Mutating a nanobody against Chloroflexus aurantiacus ribonuclease 3

The target was the RNase III domain of ribonuclease 3 from Chloroflexus aurantiacus.

Target sequence: LAELERAIGITFRDRTLLQTAFMHRSLFNEQPHLLNHLTDNERLEFLGDSVLHFVTTTWLFETFPDQDEATLTNWRAALVSTKGLAECAAQFNLGQYAYLSRGEDNPGGRSRQKLLADLFEALVGAIYLDQG

Starting nanobody, numbered sequentially rather than by an antibody scheme: EVKLVESGGGLVQPGGSLRLSCAASGFPFLFGLVGWYRQTPGKQRDLVADIFLDEPFKYGDSVKGRFTISRDNTKNTVYLQMNSLKPEDTAVYYCAARGLLMRPGDYWGQGTQVTVSS

Co-folded model of the target and the binder:
Amino acid sequence: LAELERAIGITFRDRTLLQTAFMHRSLFNEQPHLLNHLTDNERLEFLGDSVLHFVTTTWLFETFPDQDEATLTNWRAALVSTKGLAECAAQFNLGQYAYLSRGEDNPGGRSRQKLLADLFEALVGAIYLDQG
Amino acid sequence: EVKLVESGGGLVQPGGSLRLSCAASGFPFLFGLVGWYRQTPGKQRDLVADIFLDEPFKYGDSVKGRFTISRDNTKNTVYLQMNSLKPEDTAVYYCAARGLLMRPGDYWGQGTQVTVSS
């Protein structure tokens, strides 16, 4: 995970948040005892979705002051779509850090768009909680 | 870390063409607002062209119709096609980027010299 922190330019104060972002629910379905000490990333994903929409909106608003609302809405939709988030996640190789069940960790599994998009949202949620 | 590496500059006669390339790394390229700027000695850097999400966003008035910006997301590269070059286009051309998942502020390449001989 230190390699990921270097790649995204962030050093987590609470690395447990970073680790939790990569805990896919399939891991806990296969090994339920891990819930005694760990949690899956779904709550972080929930939080990260809202954070991502907010920061994307803010950035578009500030960066493109002469563009109308319809254009900004379309651009935000492209950036925060499952496809857009998956492409961003792939550029950071987020799939390689995921903790998955062996069933989910089959050929192509770490590259699925939905998985990658969810990991990115969970990571954004973790960054928000750790950094503000 | 963010890296922007320009290439394609050189000497060209008036009326000629050059294609500049900016190879980008260290940030999510899809989320980048990438542009070309140019600077002559003693002056501030002027916008030449910006591109976002494969849409040319803005061209400087003096280059409109002659220059075309484009990007290749598979190569993380932004291009500036410069046609009908004039001596006043002589400058150092810089690639610049900013984006949502980058530290605030602009990131700049080292620049590439374009000289249009009169």

Every structure here was predicted, and every binding outcome was inferred from those models without any measurement.

1. The first round made F29→D in CDR1. The starting nanobody could not be placed reliably on the target, so F29 had no assignable partners. The variant was predicted to bind more tightly and became the best design so far. D29 only grazed target Q91, which is too little contact to explain the gain.

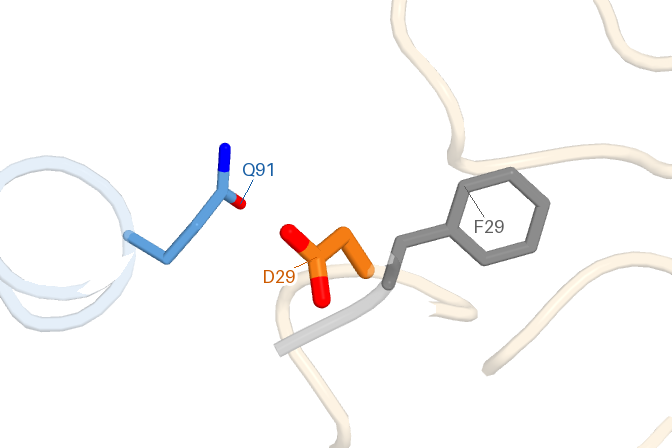
F29→D beside target Q91, with the old side chain gray, the new one orange and target residues blue. Here and below, any dashes link polar atoms that lie close in one sampled model; the text counts only contacts that most of the models share.

2. F52→L changed a CDR2 ring that lay against target W59, L60, F64 and W75. With this mutation, modelled binding declined, and F52 stayed. Leucine no longer reached target L60, and binder L53 lost target W75. Despite new contacts elsewhere, the smaller side chain probably filled this largely aromatic patch less well.

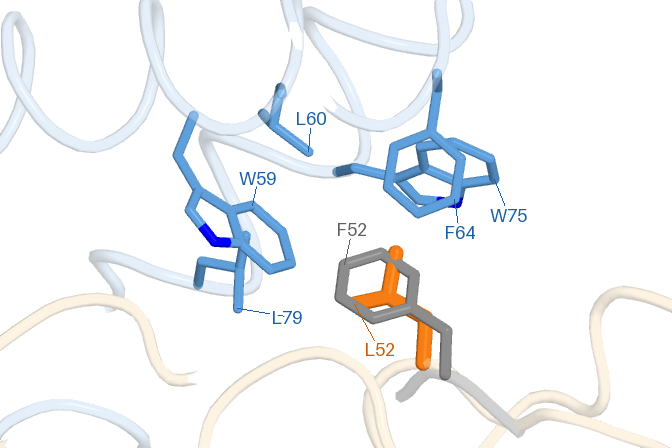
F52→L with target W59, L60, F64, W75 and L79.

3. P28→I/R103→P altered CDR1, where P28 touched target Q91 and F92, and CDR3, where R103 hydrogen-bonded to the backbone of target A7. The prediction was that binding probably loosened, so neither was kept. The nanobody shifted: I28 made a backbone hydrogen bond to target Q91, P103 had no steady partner, and binder L33 and R98 left target W59. Proline cannot donate arginine's hydrogen bond, but this round alone could not separate the mutations.

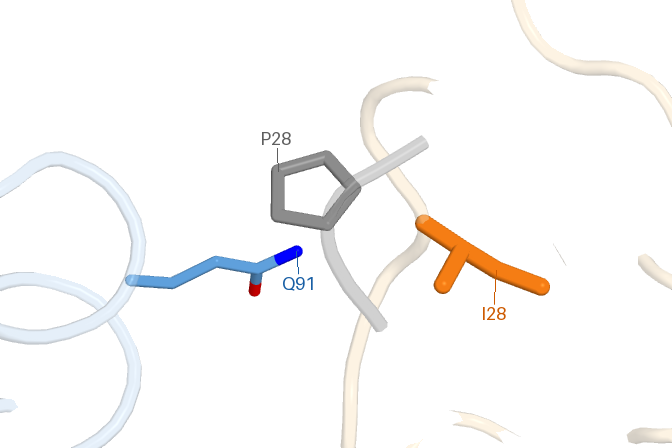
P28→I near target Q91, with the old binder laid onto the new pose.

4. P28→I was then made alone, again replacing the proline that met target Q91 and F92. The result was parity in predicted affinity, and P28 remained. I28 kept target Q91 but lost F92, while binder D29 gained hydrogen bonding to target Q91. The tie suggests that any loss in round 3 came from R103→P or from the combination.

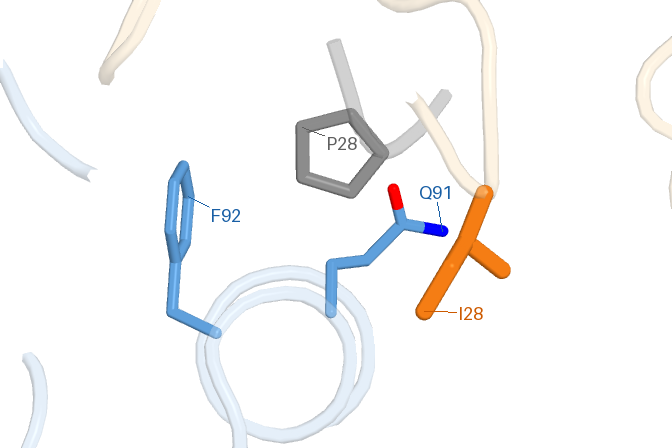
P28→I with target Q91 and F92.

5. P28→N/F52→G replaced both the proline beside target Q91 and F92 and the ring against target W59, L60, F64 and W75. In the model this severely impaired binding, and the pair was dropped. No dependable placement emerged. Stripping a large side chain from a hydrophobic patch is a plausible cause, although neither mutation was tested alone.

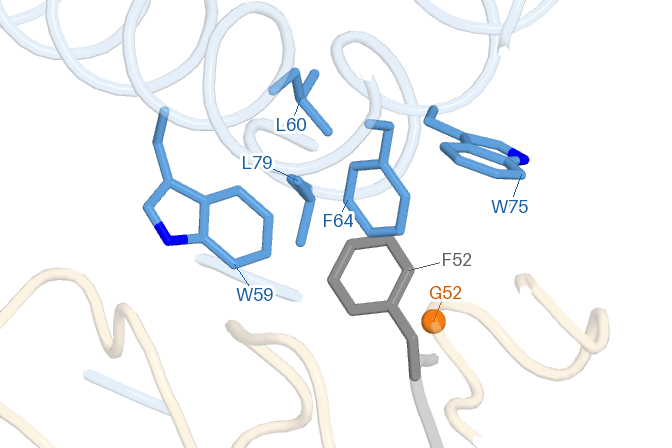
F52→G with target W59, L60, F64, W75 and L79.

6. M102→A shortened a CDR3 residue nestled among target F92, F120, L123 and I127. Against the best design so far, predicted binding was a tie, and M102 was retained. A102 touched target C88 and F92, while binder L100 picked up target T56 and binder L101 traded target L52 for C88. Such adjustments along the loop may have offset the missing bulk.

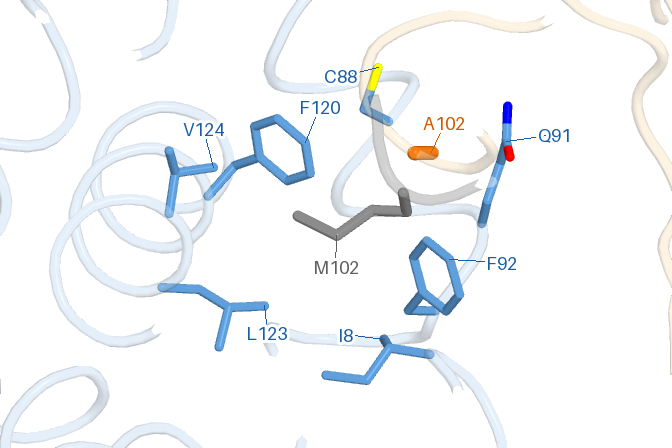
M102→A with target I8, C88, Q91, F92, F120, L123 and V124.

7. R98→I replaced a CDR3 arginine that rested on target W59 and T63. This variant was expected to bind far more weakly than the best design so far and was set aside. Its position on the target was too uncertain to yield contacts. Isoleucine is shorter, uncharged and branched near the backbone, so it may have lacked the reach or disturbed the loop.

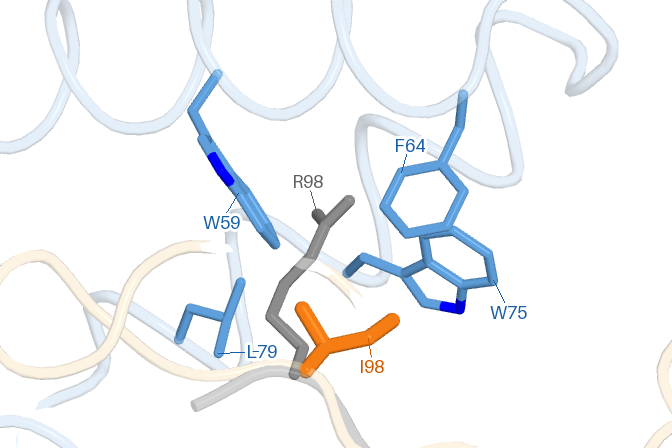
R98→I with target W59, F64, W75 and L79, the old binder overlaid on the new pose.

8. D29→F/L100→A restored the starting residue where D29 had brushed target Q91, and trimmed a CDR3 leucine that contacted target W59 and L79. Predicted binding improved greatly, making this the best design so far. The pose moved, with A100 still against target W59. Binder F27 and F29 formed backbone hydrogen bonds to target Q91, while binder P28 and L30 reached target C88 and L79, respectively. The design now differed from the start only by L100→A, so that mutation accounted for the gain over the start, perhaps by leaving room for CDR1 to settle. Whether F29 outdid D29 alongside A100 was not tested.

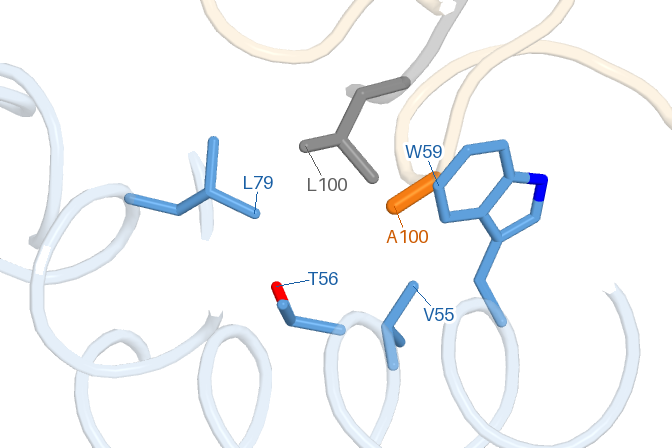
L100→A with target V55, T56, W59 and L79.

9. R98→K/M102→F changed an arginine that now only skimmed target W59 and T63 and a methionine with no consistent contact. The models showed steady binding, and the pair was not adopted. K98 leaned on target T63, and F102 sat among target I8, I10, F92, F120 and I127. That hydrophobic packing brought no net benefit, possibly because binder P28 lost target C88 and binder L33 lost target W59.

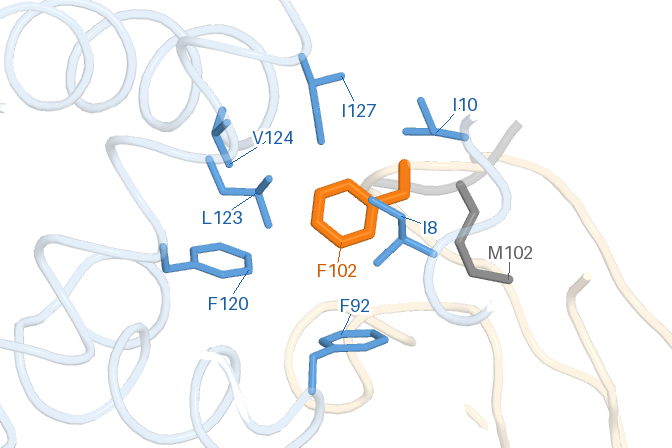
M102→F with target I8, I10, F92, F120, L123, V124 and I127, the old binder overlaid on the new pose.

10. F52→L was tried in the A100 background, where the ring still met target W59, L60, F64 and W75. Computed affinity came out about level, and F52 was kept. L52 held only target F64 and W75, but binder P28, F31 and F57 gained target F92, V80 and Q67, respectively. Compared with round 2, the surrounding interface seemed better able to absorb the loss of the ring.

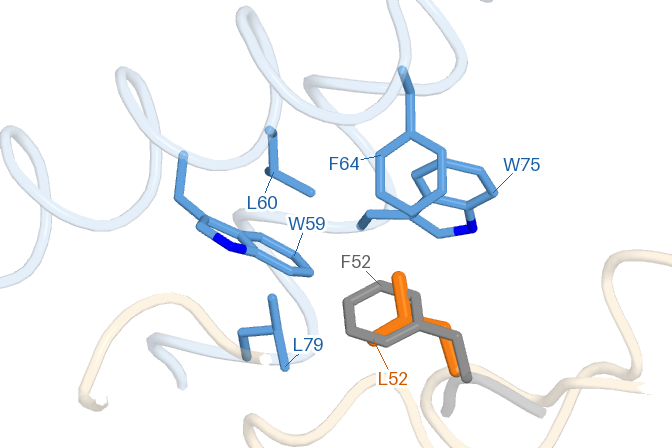
F52→L beside target W59, L60, F64, W75 and L79.

11. G99→M added a long side chain to a CDR3 residue whose backbone hydrogen-bonded to target W59. As modelled, it impaired binding, so glycine stayed. The hydrogen bond survived, and binder P28, F52 and R98 gained contact with target F92, L79 and W59, respectively. The contacts did not explain the decline, though the methionine side chain itself found no partner on the target.

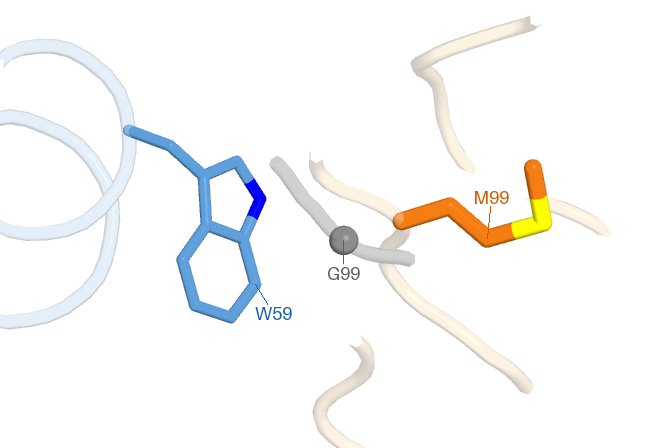
G99→M with target W59.

12. G99→L put a branched side chain on that same glycine, the backbone partner of target W59. Neither the variant nor the best design so far had the advantage in predicted binding, and nothing was carried forward. L99 preserved the hydrogen bond, while binder F31 gained target L52 and binder L53 lost target A78, among other changes. Leucine was apparently accommodated without adding any packing of its own against the target.

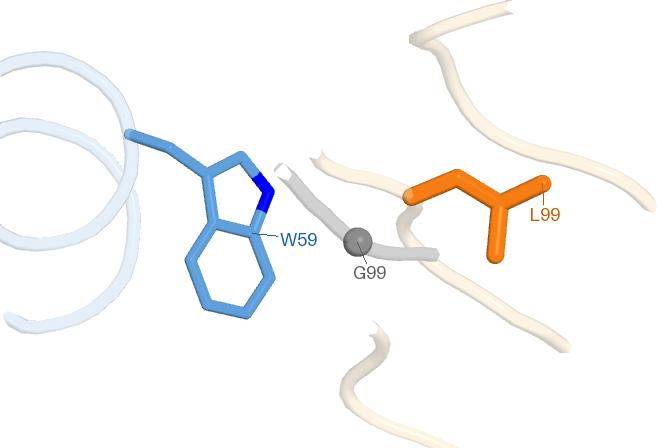
G99→L with target W59.

13. G99→Y placed an aromatic ring at the glycine bonded to target W59. Much weaker binding was expected of this variant, and it was discarded. The backbone bond persisted, but despite some gains elsewhere, binder P28, F31 and L33 lost target C88, L85 and W59, respectively. The bulky ring may have pushed CDR1 out of its preferred position.

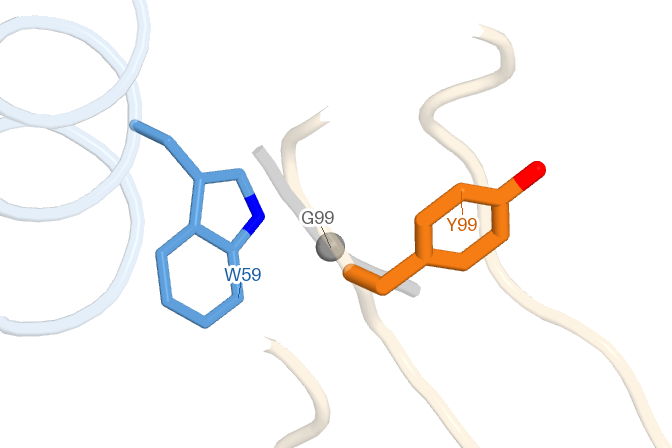
G99→Y with target W59.

14. A100→N introduced a polar amide where alanine's methyl group touched target W59. Predicted binding fell sharply, and A100 stayed. The complex could not be modelled with confidence. A likely reason is that asparagine would have to shed water in a mostly hydrophobic spot without finding adequate hydrogen bonds in return.

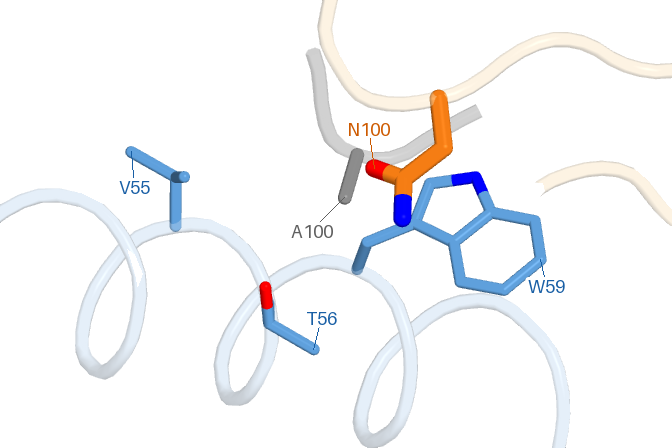
A100→N with target V55, T56 and W59.

15. A100→W swapped the same small contact with target W59 for the largest side chain. The prediction showed far looser binding, so alanine was again retained. W100 hydrogen-bonded to target T56 and pressed against T56, W59 and L79. However, binder F27 and F29 lost their backbone bonds to target Q91, and binder L30 left target L79. As with the original leucine, bulk here seemed to buy local contact at CDR1's expense.

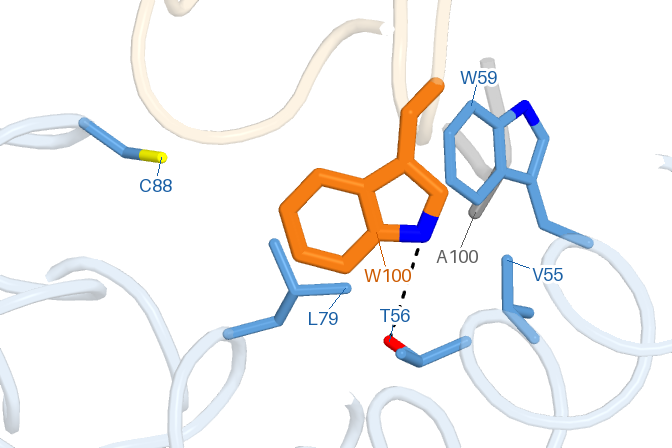
A100→W with target V55, T56, W59, L79 and C88.

16. G99→A added just a methyl group to the glycine whose backbone bonded to target W59. It gave a gain in predicted affinity and became the best design so far. A99 made only glancing contact with target W59, while binder P28, F52 and R98 gained target F92, L79 and W59, respectively. Methionine had produced those same gains, so they could not be the whole explanation. Alanine may have steadied the loop with little added bulk, a benefit that larger residues cancelled or outweighed.

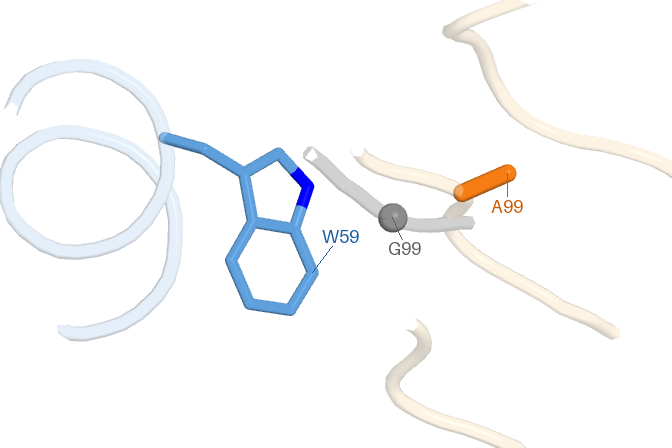
G99→A with target W59.

The best design overall carried G99→A/L100→A relative to the start. It was predicted to bind far better than the start, with a confidently modelled interface.

Final sequence: EVKLVESGGGLVQPGGSLRLSCAASGFPFLFGLVGWYRQTPGKQRDLVADIFLDEPFKYGDSVKGRFTISRDNTKNTVYLQMNSLKPEDTAVYYCAARAALMRPGDYWGQGTQVTVSS

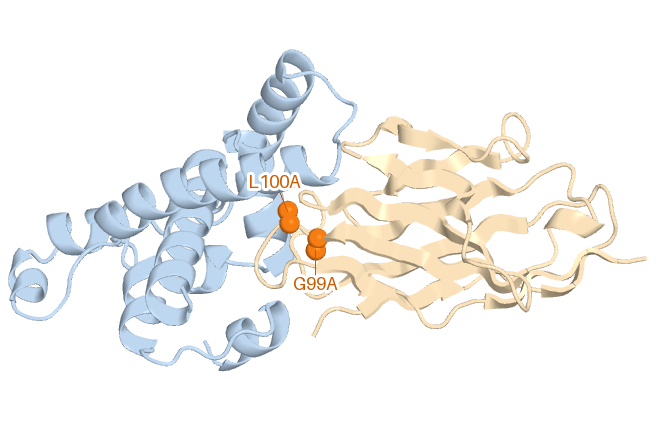
The whole final complex, with the target pale blue, the binder pale orange and side chains that differ from the start as orange spheres.

The predictions favor a binder that covers this target's largely helical, hydrophobic face with all three CDRs. In the final CDR1, P28, L30 and F31 supplied nonpolar packing around target L79, C88 and F92, while the backbones of F27 and F29 hydrogen-bonded to target Q91. In CDR2, F52, L53 and F57 together covered target W59, F64 and W75. Phenylalanine is the safer choice at binder position 52, since leucine matched it in only one background.

In CDR3, the models favor alanine at both 99 and 100, next to target W59, and a long, positively charged residue at 98, where lysine was tolerated alongside M102→F. Binder L101 and M102 extended the hydrophobic contact toward target F120, though position 102 accepted quite different sizes.

The predictions argue against isoleucine at binder position 98, methionine or tyrosine at 99, and leucine, tryptophan or asparagine at 100. They also disfavor P28→N/F52→G and, less certainly, P28→I/R103→P. Near target W59, they prefer small nonpolar residues at 99 and 100, even where a larger one would touch more of the target.